Mutating a minibinder against an AlpA family transcriptional regulator

The site on this target, an AlpA family transcriptional regulator from Micromonosporaceae, poses a mixed chemical problem. Its strands and loops present a patch of aliphatic side chains, bordered by both acidic and basic residues. A binder has to cover the nonpolar surface while accommodating charges of either sign. All structures and outcomes here come from a prediction model, and none has been measured in an experiment.

The target sequence is MRMAKLQLMGAHEIRVRLGGISRQRVYKLTSRDDFPRPVANLEQGKIWRTRDVEAWIRAKRPHLNNPETQPADARTRPSNQA

The starting binder, 66 residues long, is ESIFEYFARLLKRYRKKQKKNGKPLSRSEKLEIFQDIYEFYEANGGNVSEKDLTKLFEALVKPIEQ

Here is the predicted structure of the unmutated complex.
Amino acid sequence: MRMAKLQLMGAHEIRVRLGGISRQRVYKLTSRDDFPRPVANLEQGKIWRTRDVEAWIRAKRPHLNNPETQPADARTRPSNQA
Amino acid sequence: ESIFEYFARLLKRYRKKQKKNGKPLSRSEKLEIFQDIYEFYEANGGNVSEKDLTKLFEALVKPIEQ
């Protein structure tokens, strides 16, 4: 059974979604003006709606959306800095 | 107090607010909000305080109030 997609994401979930980036890196990304606003500021941390984060990824990190987003001739070097 | 009992109290408080403001949550909206909160609570291993559950509920109902 595939894991159900969470409707809410904290920083940990965002780190995993972005390929396991560091806590420092996710903090910088989520502090940018172009990153979506959190839906809640919990004492344990900020919470974002998954659909807002995915929309941001679609706009800013298209190589993470799916294999169809052209992994640069997939047979050589798919990773490319956005 | 269980997460279900706490959510029931949040809904009761919200209903009193809604009678004053005139826009109640639909049945599907209540279920969707609870599902989002419960899935988040479970994903955190139950490590979410009642204060944070309240903040999350208020954030999720806010767009519906408009």

In the starting model, the binder uses its second and third helices. From helix 2, F40 lies against target L8, L42, Q44 and I47, and D36 meets target Q7. From helix 3, K55 rests on target L42, A59 on target A40, and both L56 and L60 on target L8. Binder K51 forms a salt bridge with target E43, while binder D52 hydrogen bonds to the backbone of target E43 and Q44. Each round mutates the binder and is compared with the template, the best design up to that point.

Round 1 combines D36I and E39K in helix 2, and is predicted to diminish binding. In the template, D36 touches target Q7 and E39 only grazes target L6. The variant cannot be placed with confidence, so its new contacts are unknown. Removing two acids makes this face more positive, which may suit an arginine-bearing site poorly.

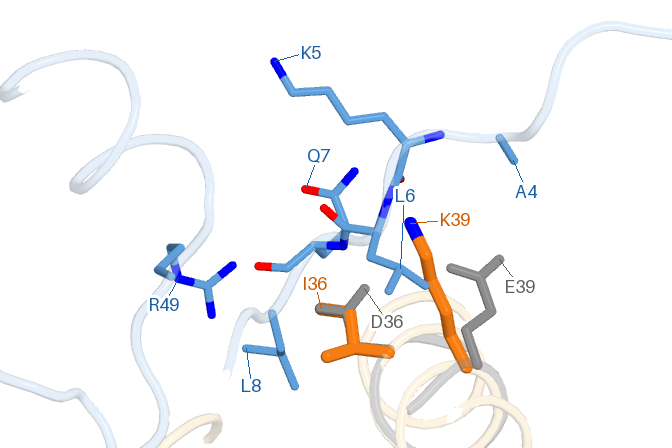
D36I and E39K overlaid on the template pose near target L6, Q7, L8 and R49, with old side chains gray, new ones orange and target residues blue. Dashes in these pictures mark polar contacts in a single prediction; the discussion ignores those that don't recur across predictions.

In round 2, V48Q and L56W come out far behind in the prediction, with no reliable docking. V48 is a loop residue that brushes target Q44, whereas L56 sits on target L8. A tryptophan may not fit the space the leucine fills, though the loop mutation could contribute too.

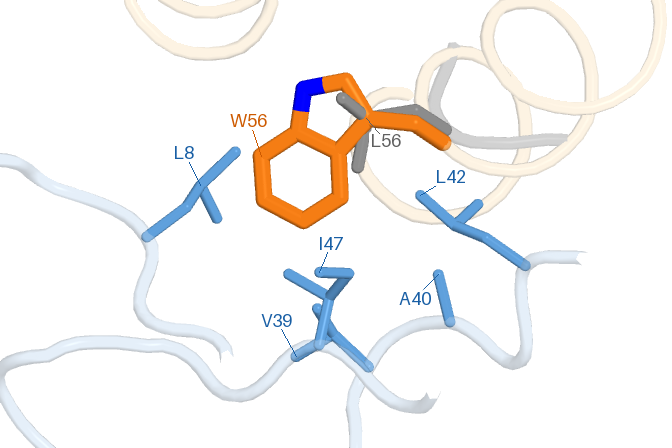
L56W overlaid on the template pose, with target L8, V39, A40, L42 and I47.

With F40H and N47E, round 3 is predicted to bind much more weakly, and the pose becomes uncertain. Loop residue N47 hardly reaches target Q44, but F40 spans target L8, L42 and I47. The likelier cause is that histidine, smaller and more polar, covers these aliphatic side chains poorly.

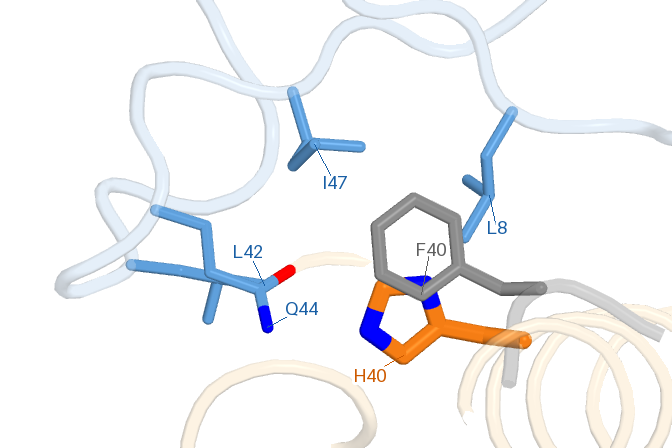
F40H with target L8, L42, Q44 and I47.

Round 4 pairs E39W with D52E and falls behind in the prediction, again without a trustworthy pose. Position 39 is at the rim, while binder D52 engages the target backbone at E43 and Q44. Glutamate keeps the charge but adds a methylene, which could misplace those hydrogen bonds. The tryptophan's share cannot be separated.

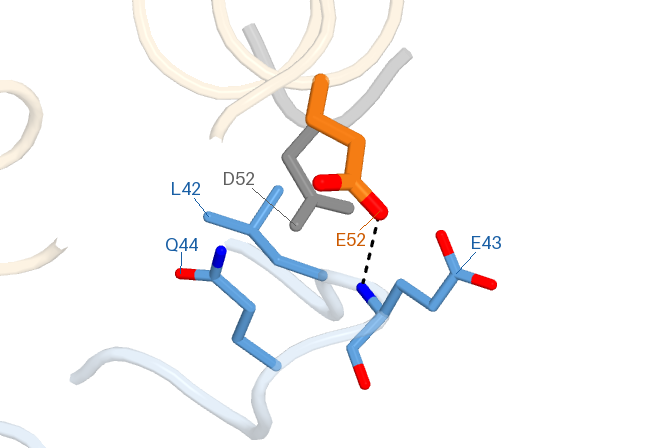
Binder D52E with target L42, E43 and Q44.

F4Y, in round 5, leaves predicted binding essentially unchanged. Neither ring makes a lasting target contact from this position in helix 1, and the template keeps its phenylalanine.

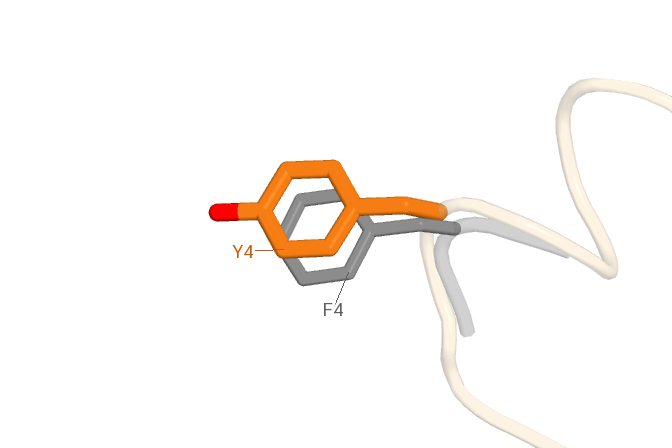
F4Y, with no target residue near enough to draw.

Round 6 introduces A43P and L60M, which are predicted to diminish binding sharply. Binder A43 just touches target L6 and L60 rests on target L8, but the variant has no dependable placement. Proline lacks the amide hydrogen a helix needs, so it may distort helix 2 near F40. This pair says little about methionine alone.

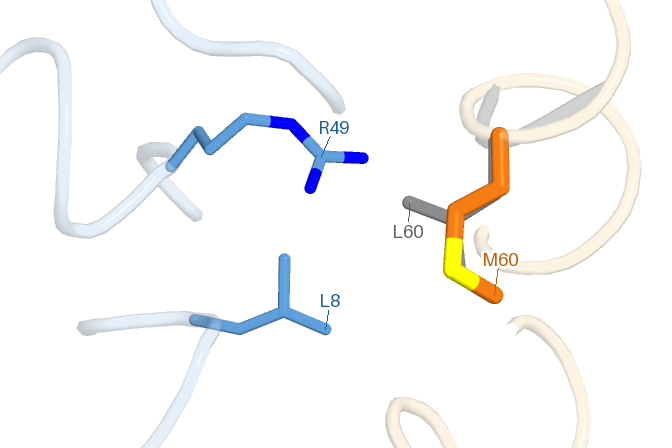
L60M overlaid on the template pose, with target L8 and R49.

In round 7, D52N and K55Q come out far behind in the prediction, and the model cannot dock them convincingly. Both neutralize helix 3 residues that lie on target L42. Binder D52 sits close to the like charge of target E43, so an amide might seem a relief. However, asparagine may be a poorer partner for backbone NH groups, and glutamine may cover L42 less well than lysine's long chain.

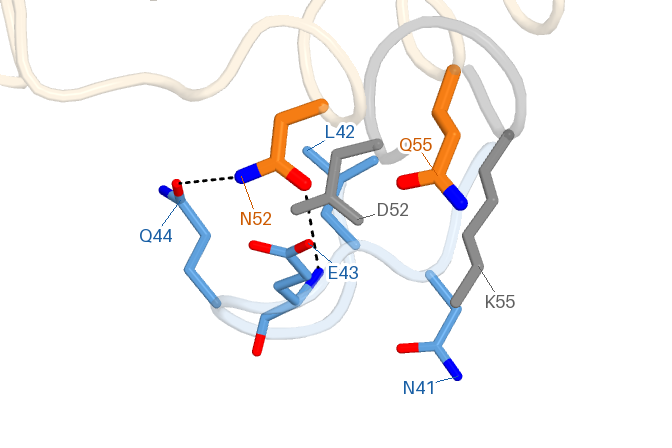
Binder D52N and K55Q with target N41, L42, E43 and Q44.

Round 8, I37V with P63E, is predicted to boost binding greatly. Position 37 in helix 2 has no persistent target contact before or after. P63 had none either, but E63 lies against target V39 and R49 and forms salt bridges with target R49 and R51. Binder N44 also gains a hydrogen bond to target Q44. The glutamate is the probable source, since it pairs with two arginines and removes a proline from helix 3, although it is not tested alone. Both mutations enter the template.

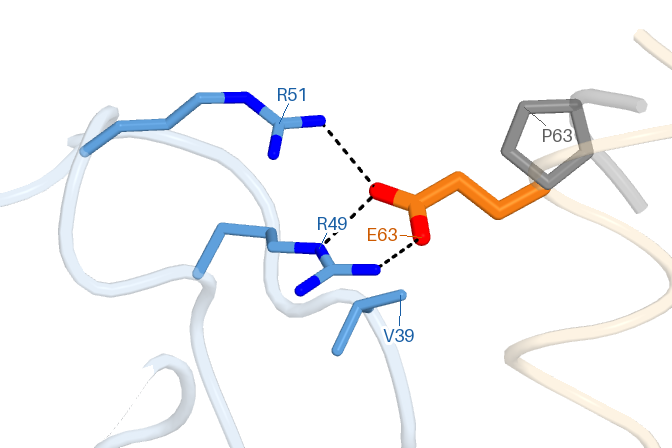
P63E with target V39, R49 and R51.

For N44H and K51R in round 9, the prediction is about level with the template. At binder position 51, arginine keeps the salt bridge to target E43, while the histidine trades a hydrogen bond to target Q44 for one to target E13. Either basic residue seems able to serve, and neither mutation is kept.

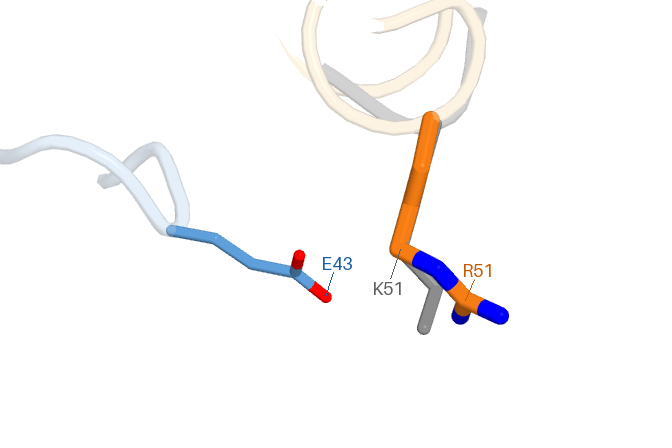
Binder K51R with target E43.

Round 10 tries K12Q and P24E, with no appreciable change in predicted binding. These positions, in helix 1 and the following loop, stay clear of the target in both designs. The template stands.

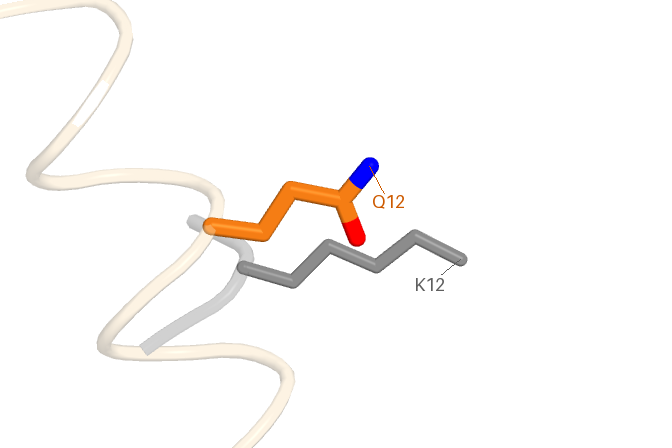
K12Q, with no target residue within drawing range.

The round 11 variant, K51A with E63W, is predicted to bind far more weakly. Alanine cannot reach target E43. Tryptophan still leans on target R49 but forms neither of the glutamate's salt bridges, and binder N44 loses its hydrogen bond. Ion pairs disappear at both ends of helix 3, and stacking a ring on an arginine apparently does not compensate.

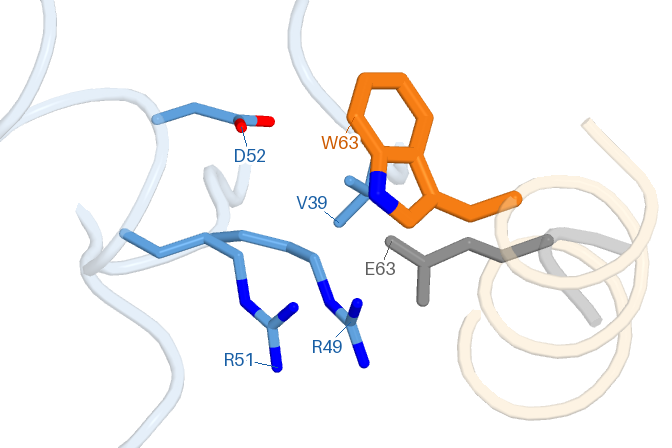
E63W with target V39, R49, R51 and D52.

D36Y and A59V put round 12 far behind in the prediction. In the current template D36 forms a salt bridge with target R49, which the tyrosine gives up to lie on target L6 and L8. The valine touches target V39 as well as A40. The binder shifts, picking up contacts with target L6, N41 and E43, but F40 loses target Q44 and I47. The added bulk seems to move the binder off a better fit.

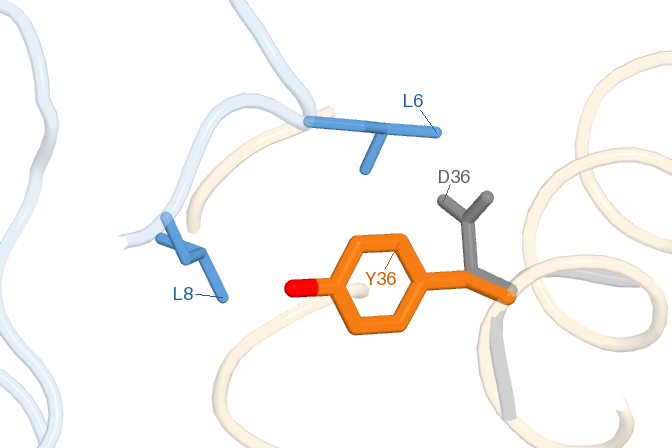
D36Y with target L6 and L8, the old binder overlaid on the new pose.

Round 13 makes L56I and L60I, and predicted binding drops steeply, leaving no credible pose. L56 rests on target L8, while L60 by now only skims target L8, V39 and R49. Isoleucine is as nonpolar as leucine, but it branches at the beta carbon, which changes its shape and suits a helix less well. Hydrophobicity alone appears insufficient at one or both positions.

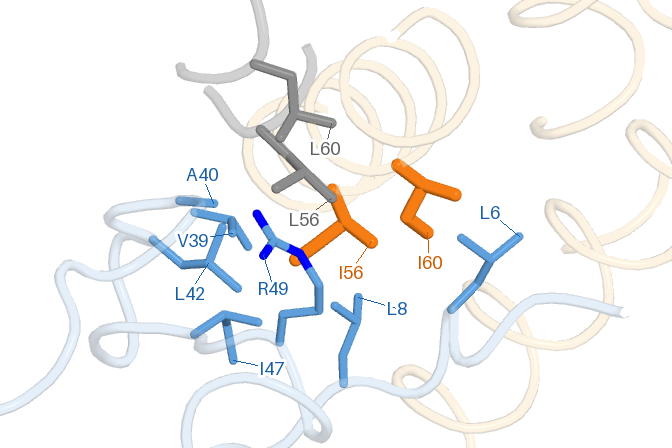
L56I and L60I with target residues including L8, V39, L42 and I47.

In round 14, F40K and L56V are predicted to diminish binding severely, and the docking is unresolved. Both original residues contact target L8. Lysine would bring a charge to the nonpolar patch, and valine would shorten the reach from helix 3, so either could be responsible.

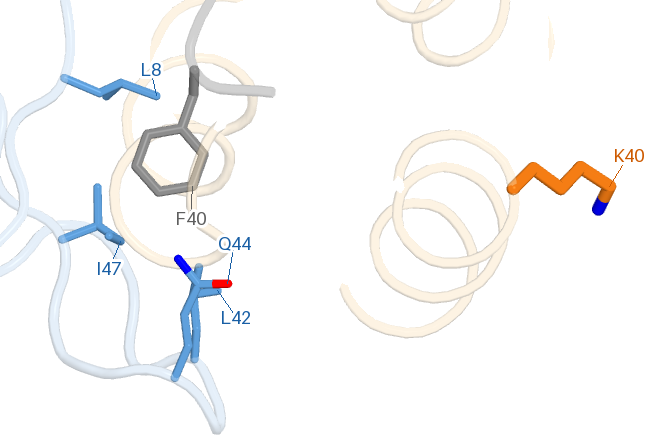
F40K overlaid on the template pose, with target L8, L42, Q44 and I47.

A59G alone, in round 15, comes out ahead in the prediction. The alanine lay on target A40, whereas glycine only brushes target V39, and L60 now settles onto V39. E63 keeps both salt bridges, though it loses its packing on target V39 and R49 and nears the like charge of target D52. Binder N44 loses its hydrogen bond. Glycine usually destabilizes a helix, but removing the methyl may let this one seat better, which would fit the setback with the valine-containing variant. G59 joins the template.

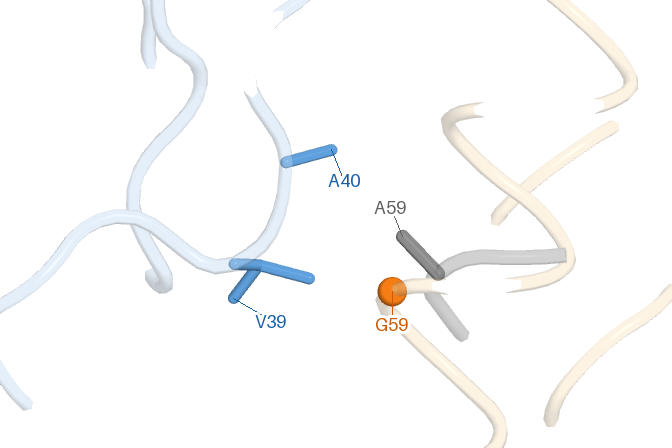
A59G with target V39 and A40.

Round 16, K51S with E63D, is predicted to bind more weakly. The aspartate retains salt bridges to target R49 and R51 and touches target V39. The serine loses target E43, and binder K55 takes up a salt bridge there instead. Since the arginine pairing survives, losing K51 is the more plausible cause, though the shorter acid may also cost something.

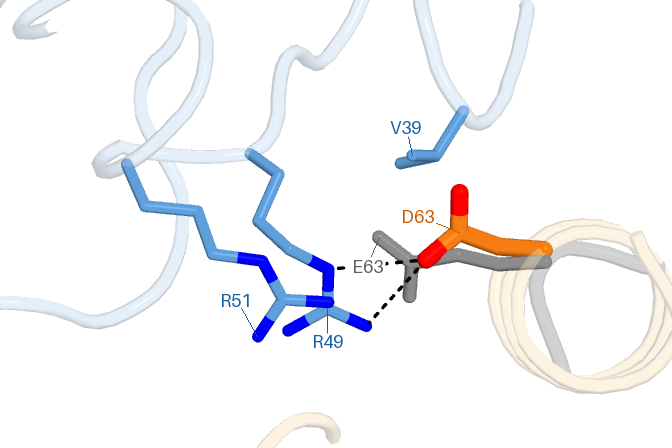
E63D with target V39, R49 and R51.

In round 17, E32K and E65T are predicted to boost binding. Neither position, in helix 2 and helix 3 respectively, holds a target contact before or after, so the contacts do not explain the gain. Both mutations are carried into the template.

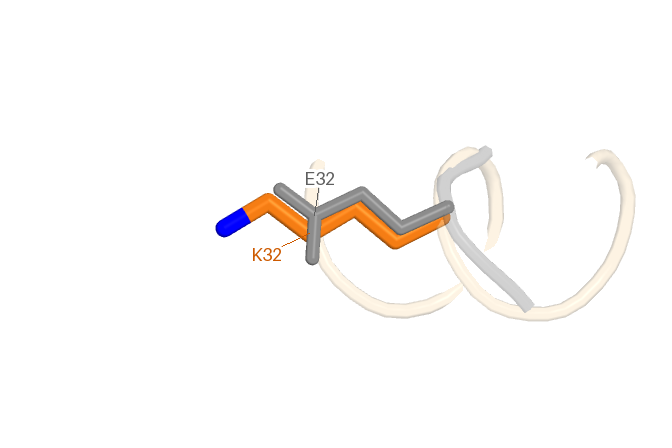
E32K, with no target residue close enough to show.

E58D, in round 18, comes out about even in the prediction. This helix 3 position makes no regular contact with the target as either acid, and the template retains glutamate.

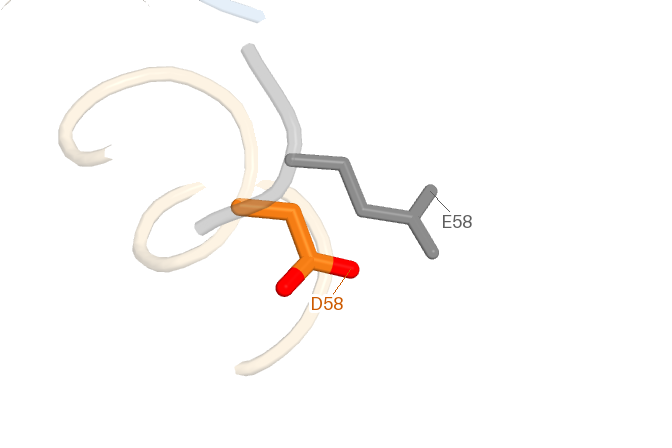
E58D, with no target residue in drawing distance.

Round 19 combines D52F and E63W and is predicted to bind much more weakly, with no secure pose. In the template, binder D52 hydrogen bonds to the target backbone and E63 pairs with target R49. Phenylalanine's side chain cannot make those hydrogen bonds and tryptophan cannot form the salt bridge, so two polar anchors are probably lost together.

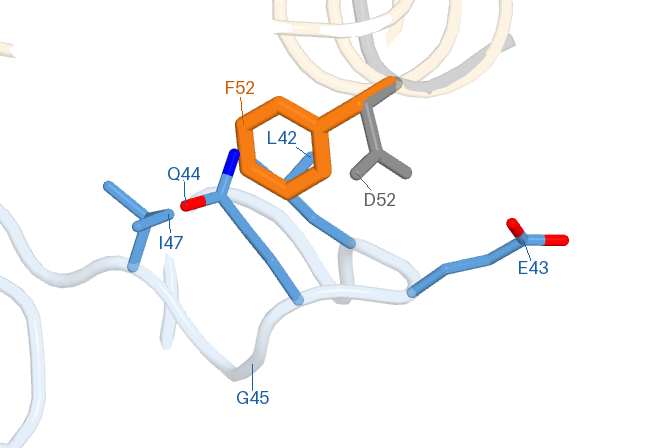
Binder D52F overlaid on the template pose, with target L42, E43, Q44, G45 and I47.

The best design overall is the round 17 template, carrying E32K, I37V, A59G, P63E and E65T. It is predicted to bind far more tightly than the starting design, and its interface is modelled with confidence.

Its sequence is ESIFEYFARLLKRYRKKQKKNGKPLSRSEKLKIFQDVYEFYEANGGNVSEKDLTKLFEGLVKEITQ

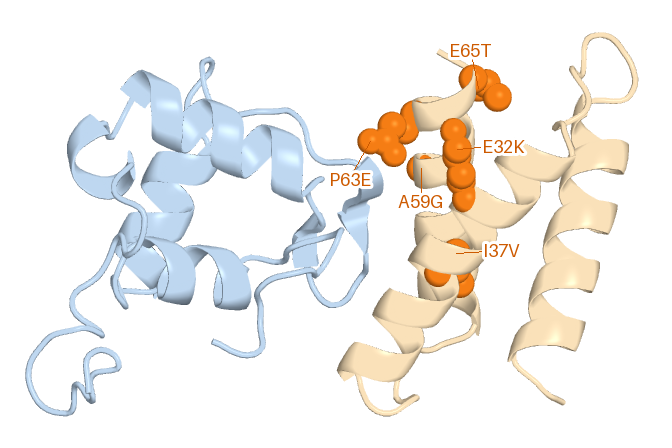
The final complex, with the target pale blue, the binder pale orange and side chains that differ from the start as orange spheres.

The predictions favor a closely fitted nonpolar center: binder F40 on target L42 and I47, L56 on target L8, and L60 on target V39, with K55 lying along target L42. Beside these, they favor minimal bulk at binder position 59, where glycine is the one isolated gain. Around the center, they favor acids at binder positions 36 and 63 facing target R49, lysine or arginine at binder position 51 facing target E43, and aspartate at binder position 52 against the backbone of target E43 and Q44, despite the nearby like charge.

The predictions disfavor polar replacements for F40, bulkier or beta-branched replacements for L56, proline within the contacting helices, and trading the charged anchors for aromatic or small neutral residues. Those cautions all come from paired mutations, so they are firmer as a pattern than for any single position.